# Shaping a nanobody against a Sphingomonas DUF4019 protein

A strand-borne tyrosine, offering both an aromatic face and a hydroxyl, marks this site on the DUF4019 domain-containing protein of Sphingomonas sp. Leaf339. Beside its strand lie helices bearing both oily and charged side chains.

Target sequence: MTVRYEVMSLAGVAALLIAGPAAAEPGQYAGALKKMLSETAAGNCPADLMGDRLLAACKEQLPRMRTALVAEGPIKTMTFATAVGQGEERIETYDVTFTKGTTAKWQIGIFQNRKFQVTYSNG

Starting nanobody (VHH): QVQLQESGGGLVQAGGSLRLSCAASGTISDIFAMGWYRQAPGKEREFVATILRIGITLYADSVKGRFTISRDNAKNTVYLQMNSLKPEDTAVYYCAVFDTTWGSPAYWGQGTQVTVSS

Here is the predicted structure of the unmutated complex.
Amino acid sequence: MTVRYEVMSLAGVAALLIAGPAAAEPGQYAGALKKMLSETAAGNCPADLMGDRLLAACKEQLPRMRTALVAEGPIKTMTFATAVGQGEERIETYDVTFTKGTTAKWQIGIFQNRKFQVTYSNG
Amino acid sequence: QVQLQESGGGLVQAGGSLRLSCAASGTISDIFAMGWYRQAPGKEREFVATILRIGITLYADSVKGRFTISRDNAKNTVYLQMNSLKPEDTAVYYCAVFDTTWGSPAYWGQGTQVTVSS
């Protein structure tokens, strides 16, 4: 039994998953997004989740982002909305409602080298 | 510093089409993404579409299938092709730029009016 395509046979089952539509797949990045927003509100940029350019941008903007997120209050709900792209180009969108009642769409993705390269809000 | 100039707005009948343009100038080397927002009278500004430097596009649900965002990298210009326009698409459309991979848009245009008559 050749295992050369066992990764490819698991990818054969995963090829059904790869060939599936981009819509309707469950969100994979909710926990990371929650941690990023919560830690930023507390004055920290989580280096274990953020790729180098994202981490640098977070640190540069930290006083403004902390002030903005603290003003929203803690996260009340975070709901997966949609995803675009596949593999390392996947970006997920979440509807984030804060305790002060504001709802905003946040994007998180480009997961490469075990870290996220983009996290931003379209509002 | 990035400057944004929108164009292409106007009056159009329902079912018609318009193409908006937004040209970016200044320190454009750090533009991560460009996009379009709109604001109708008495409403909050809302997201319409974005296109990332790497080509990934995102759309608001209300415009999917009708609007197409695209980018001309040589001109540092983003376009919004708006088809099958409805009166509820009436708004001032703003171009926006994300200059980093974190946070919210950093630069905004002055806006261009789109009016869709029934």
């Amino acid at each position: 039994m050749t295992v050369r395509y066992e990764v490819m046979s698991l990818a054969g089952v995963a090829a059904l998953l790869i060939a599936g539509p981009a819509a309707a797949e469950p969100g994979q990045y909710a926990g990371a997004l929650k941690k990023m927003l919560s830690e930023t509100a507390a004055g920290n940029c989580p280096a274990d989740l953020m790729g180098d350019r994202l981490l640098a941008a977070c640190k540069e903007q930290l006083p403004r982002m902390r002030t903005a997120l603290v003003a929203e209050g803690p996260i009340k709900t975070m709901t997966f909305a949609t995803a675009v792209g596949q593999g390392e180009e996947r970006i997920e969108t979440y509807d984030v409602t804060f305790t002060k009642g504001t709802t905003a769409k946040w994007q998180i993705g480009i997961f490469q080298n075990r870290k996220f390269q983009v996290t931003y809000s379209n509002g | 510093q990035v400057q944004l100039q929108e164009s292409g707005g106007g009056l159009v009948q329902a079912g018609g089409s318009l193409r908006l343009s937004c040209a970016a100038s200044g320190t454009i080397s750090d533009i991560f993404a460009m996009g379009w927002y709109r604001q109708a009278p008495g409403k909050e500004r809302e997201f319409v579409a974005t296109i990332l430097r790497i080509g990934i596009t995102l759309y608001a649900d209300s415009v999917k299938g009708r609007f197409t965002i695209s980018r001309d990298n040589a001109k540092n210009t983003v376009y919004l092709q708006m088809n099958s326009l409805k009166p509820e698409d009436t708004a001032v459309y703003y171009c926006a730029v994300f200059d980093t991979t974190w946070g919210s848009p950093a630069y905004w245009g002055q806006g261009t009016q789109v009016t869709v008559s029934s």

All structures and binding effects here are computed, and none has been tested experimentally. Numbering is sequential along each chain, without an antibody scheme.

That tyrosine is target Y120, initially touched by binder F32 and F98. Every edit alters the binder, and each variant is compared with the incumbent, the best design so far.

## 1. I56Y

Q: How does I56Y, in CDR2, affect complex formation?

A: It is predicted to disfavour it. Isoleucine rests on target E89 and I91. Tyrosine reaches target V84 and G85 and hydrogen-bonds to E89, but leaves I91. That lost hydrophobic contact may outweigh the gains, including a salt bridge from binder D30 to target R53.

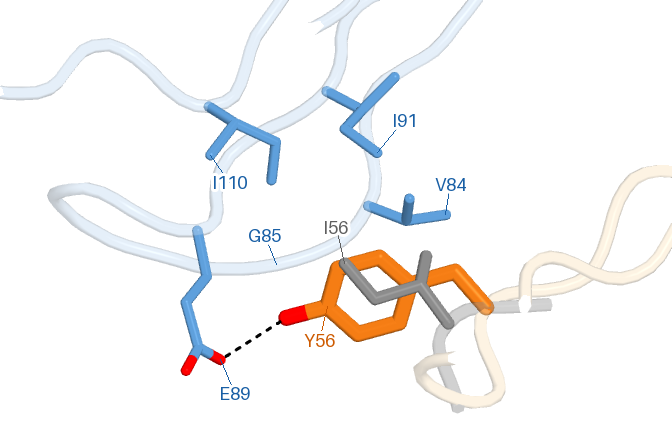
I56Y near target V84, E89 and I91, with the old side chain gray, the new one orange and target residues blue. Dashes in these pictures mark polar contacts in a single prediction; a bond that most other predictions lack is treated as absent in the text.

## 2. T100E

Q: How does T100E, in CDR3, compare with the incumbent?

A: It probably outperforms it by far, and is carried forward. Glutamate keeps target A57 and trades a hydrogen bond to Q61 for a salt bridge with R53, which binder D30 and T101 now also engage. Binder Y37 gains a hydrogen bond to target N122. Charge pairing plausibly outweighs repulsion from nearby target E60.

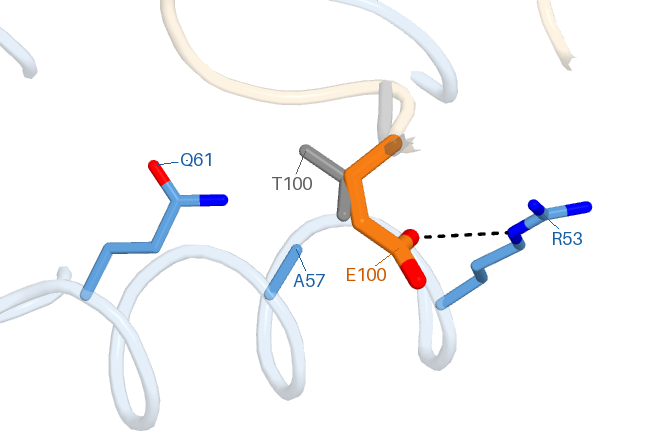
T100E with target R53, A57 and Q61.

## 3. G103A

Q: Does G103A, in CDR3, cost any binding?

A: Yes, a large loss is predicted. Glycine makes backbone hydrogen bonds with target T119 and S121. Alanine touches target M65 but keeps only the S121 bond, while binder E100 and T101 release target R53. Even a methyl group may crowd this spot.

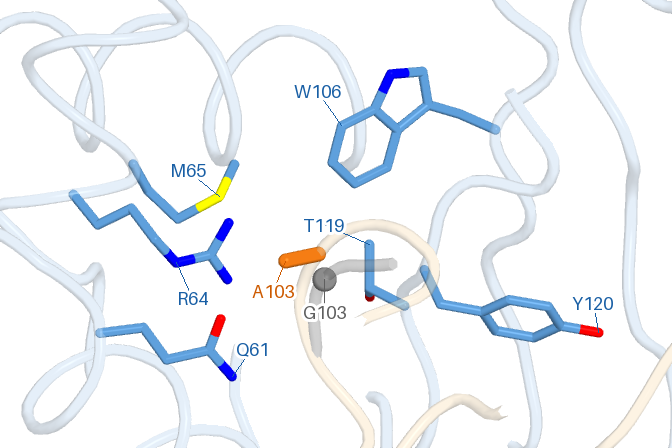
G103A with target Q61, M65 and T119.

## 4. F98M

Q: Is F98M, in CDR3, better, worse or a tie?

A: Much worse, by prediction. Methionine still touches target Y120, though binder Y37 loses a hydrogen bond to target N122. A flexible chain probably supports the tyrosine less well than a flat ring does.

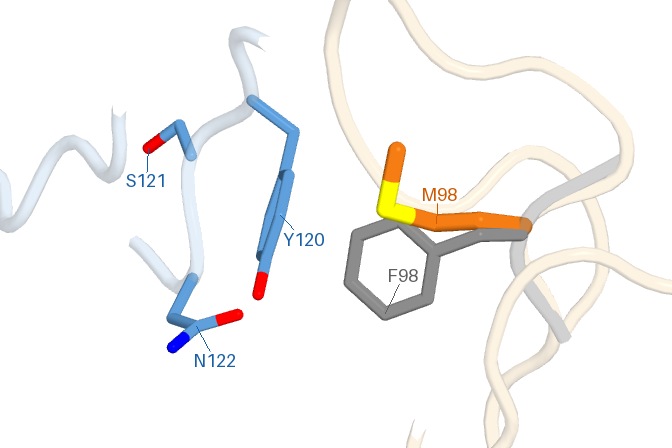
F98M with target Y120, S121 and N122.

## 5. W102I

Q: What is the net effect of W102I, in CDR3?

A: A large predicted loss. Tryptophan nestles among target M36, T40, M50, L54, A57, C58, Q61, M65 and T119, its backbone hydrogen-bonding to Q61. With isoleucine, the model finds no reliable placement, suggesting that this largely hydrophobic pocket anchors the binder.

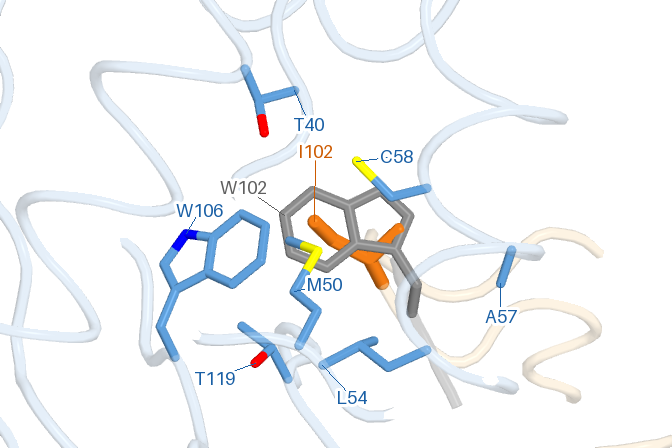
W102I with target M50, L54, C58 and T119.

## 6. F98V

Q: How does F98V affect complex formation?

A: It is predicted to disfavour it strongly. Phenylalanine lies against target Y120, whereas valine yields no dependable complex to inspect. Alongside methionine, this suggests that hydrophobicity alone cannot replace the ring.

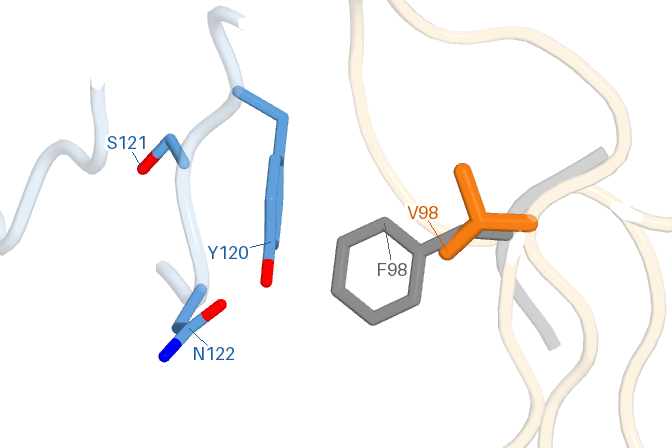
F98V with target Y120, S121 and N122.

## 7. L58Q

Q: How does L58Q, in CDR2, compare with the incumbent?

A: It probably outperforms it, and joins T100E in the incumbent. Glutamine retains leucine's contacts with target V84 and Q107 and adds hydrogen bonds to Y120 and N122. Its amide seems to suit these polar neighbours, although binder Y37 gives up a bond to N122.

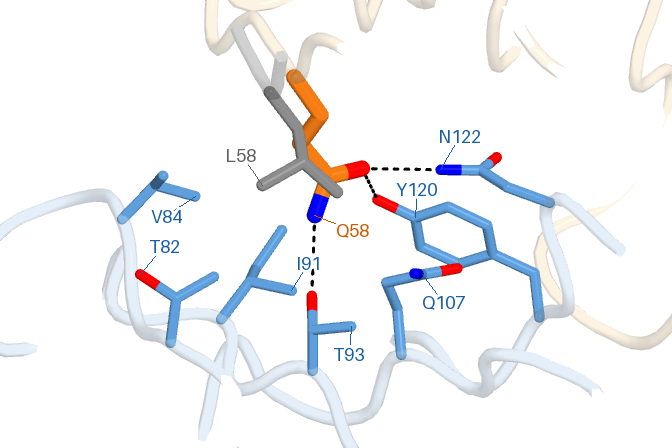
L58Q with target V84, Q107, Y120 and N122.

## 8. W102I with Q58 present

Q: Does W102I cost any binding in this background?

A: Yes, heavily, the model predicts. Isoleucine touches target L54, A57, C58 and M65 but misses the rest of tryptophan's pocket. Binder E100 loses target R53, and binder T101 loses target Q117, so an underfilled pocket may unsettle the loop.

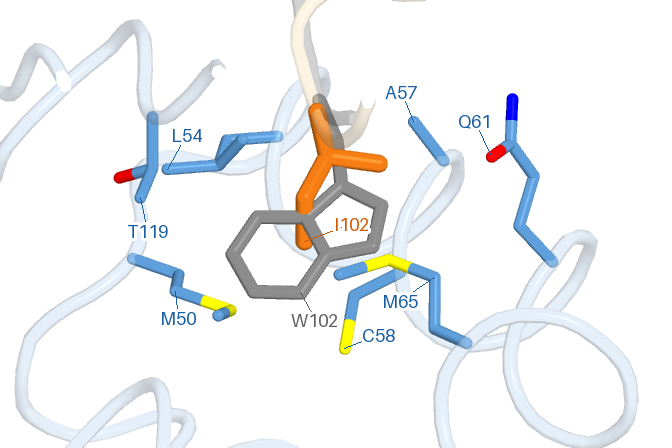
W102I with target L54, A57, C58 and M65.

## 9. F32I

Q: Is F32I, in CDR1, better, worse or a tie?

A: Predicted to be far worse. Phenylalanine covers target V118 and Y120; isoleucine leaves the binder's position uncertain. A branched chain may be unable to span both residues.

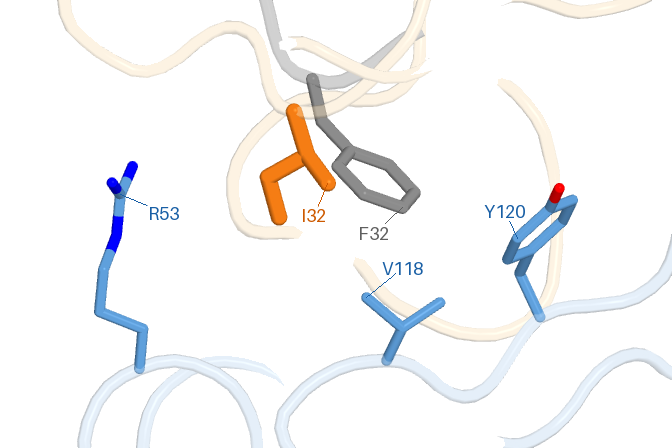
F32I with target V118 and Y120.

## 10. W102V

Q: What is the net effect of W102V?

A: A large loss of computed binding, with no trustworthy arrangement of the complex. Smaller even than isoleucine, valine presumably leaves much of the pocket between target M50 and M65 empty.

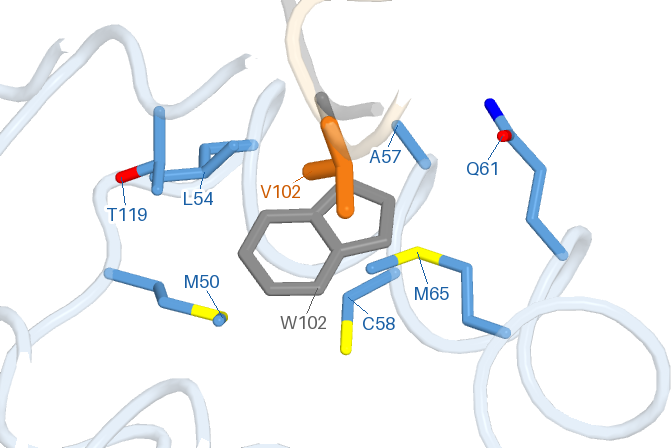
W102V with target M50, L54 and M65.

## 11. T101F

Q: How does T101F, in CDR3, affect complex formation?

A: It is predicted to disfavour it sharply. Phenylalanine keeps target R53 and the backbone pairing with T119 and gains L54, but loses V118 and the hydrogen bond to Q117's backbone. Binder E100 swaps target R53 for Q61. The bulky ring may disrupt that salt bridge.

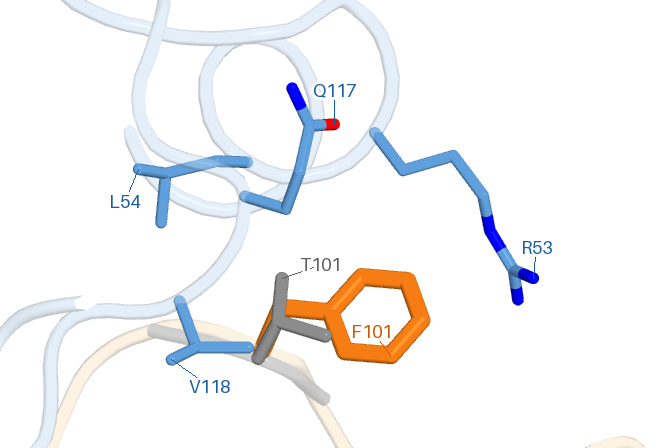
T101F with target R53, L54, Q117 and V118.

## 12. L52M

Q: How does L52M, in CDR2, compare with the incumbent?

A: It probably falls far short. Leucine only grazes target I91 and Y120, while methionine settles against I91. These contacts do not explain so large a drop.

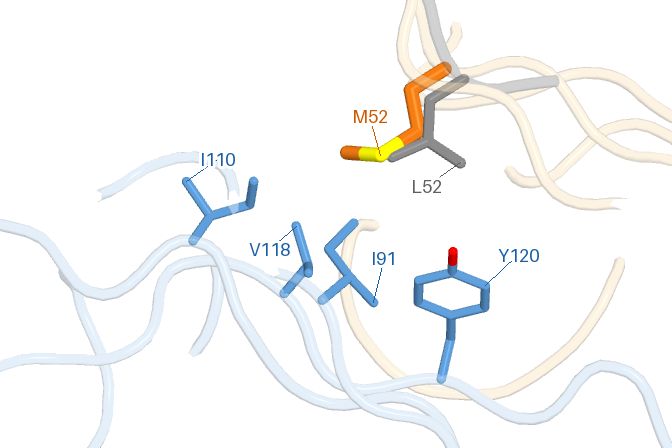
L52M with target I91 and Y120.

## 13. G103A with Q58 present

Q: Does G103A cost any binding in this background?

A: Yes, the predicted loss is large. This time the backbone bonds to target T119 and S121 survive, so breaking them cannot be the whole explanation. Again alanine meets target M65 and binder T101 leaves target R53, consistent with a subtle displacement of the loop.

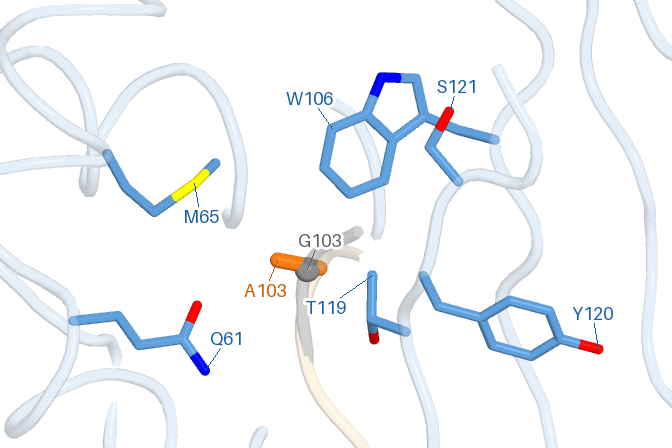
G103A with target M65, T119 and S121.

## 14. W102G

Q: Is W102G better, worse or a tie?

A: Far worse in the prediction, with no credible docking. Glycine offers nothing to the pocket around target L54, C58 and M65, and may also loosen CDR3.

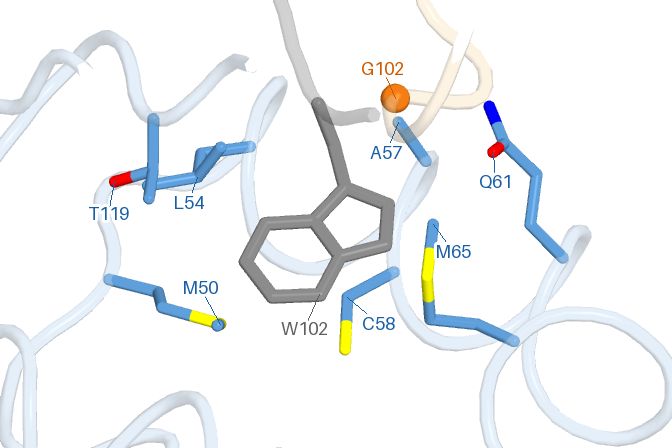
W102G laid onto the earlier design's pose, with target L54, C58 and M65.

## 15. F32D

Q: What is the net effect of F32D?

A: A large predicted loss. Aspartate abandons target V118 and Y120 and finds no lasting partner. Binder T101 shifts from target R53 and Q117 toward Y120, and binder D99 nears the like-charged target E60. A new hydrogen bond from binder T50 to target N122 apparently cannot offset the missing ring.

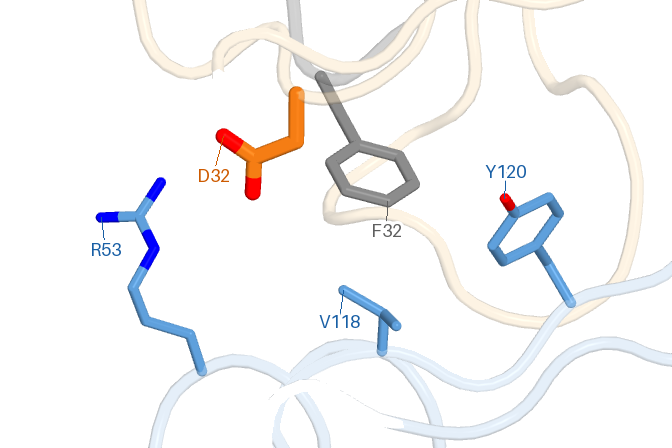
F32D with target R53, V118 and Y120.

## 16. F32L

Q: How does F32L affect complex formation?

A: It is predicted to disfavour it greatly, leaving no well-defined complex. Leucine is hydrophobic, like isoleucine, so the patch formed by target V118 and Y120 seems to call for phenylalanine's broad, flat shape.

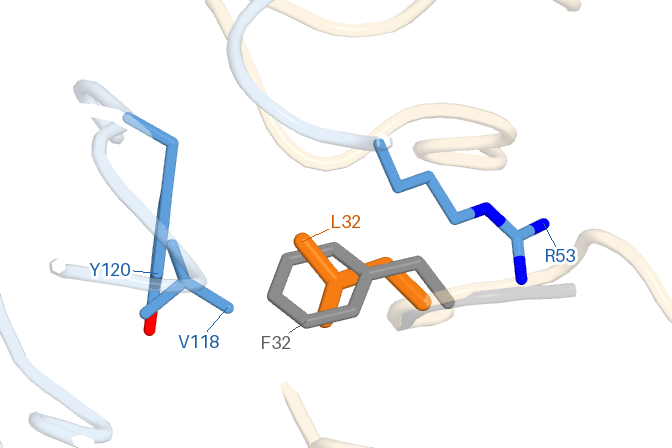
F32L with target V118 and Y120.

## 17. W102L

Q: How does W102L compare with the incumbent?

A: It probably underperforms it badly. Leucine retains target L54, A57, C58, M65 and T119 but loses M36, T40, M50 and Q61. Binder Q58 also leaves target Q107, and binder T101 leaves target Q117. Partial filling again appears insufficient.

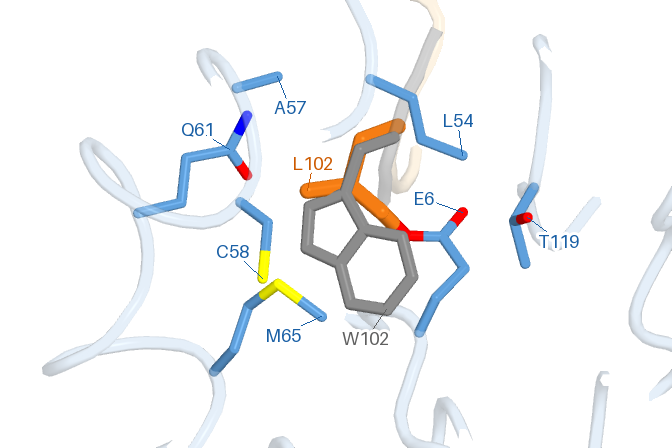
W102L with target L54, C58, M65 and T119.

## 18. S104P

Q: Does S104P, in CDR3, cost any binding?

A: No, it gains predicted binding and is kept. Serine just brushes target S121, and proline adds only faint contact with R64 and M65. Binder L52 now rests on target Y120, while binder T101 loses its bond to target Q117. Direct contacts explain little; proline may stiffen the loop in a useful shape.

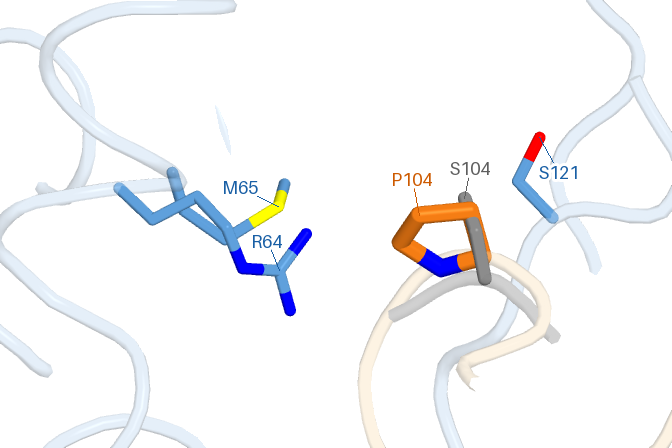
S104P with target R64, M65 and S121.

## What this target wants

The best design, L58Q/T100E/S104P, is predicted to bind far better than the start, with a confidently modelled interface.

Final sequence: QVQLQESGGGLVQAGGSLRLSCAASGTISDIFAMGWYRQAPGKEREFVATILRIGITQYADSVKGRFTISRDNAKNTVYLQMNSLKPEDTAVYYCAVFDETWGPPAYWGQGTQVTVSS

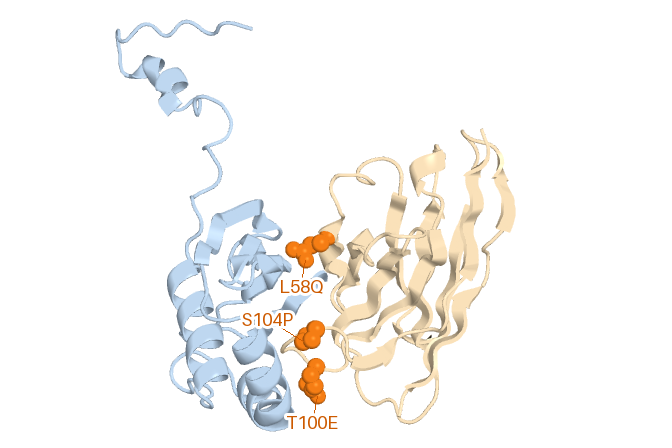
The final complex, with the target pale blue, the binder pale orange and side chains that differ from the start as orange spheres.

The predictions favour a large aromatic anchor, binder W102, in the pocket between the target's helices and T119. They also favour phenylalanines at binder positions 32 and 98, against target Y120. Compact T101 and side-chain-free G103 pair with the target's strand, and proline suits the adjoining binder position 104.

Around this core, the models prefer an acid at binder position 100, joining D30 at target R53, and an amide at binder position 58, hydrogen-bonding to target T93, Y120 and N122. Binder Y37, F47 and T50 also meet target N122.

On these predictions, avoid replacing those aromatic rings with aliphatic or smaller residues, adding bulk at binder positions 101 or 103, or exchanging the binder's branched L52 and I56 for methionine and tyrosine, respectively.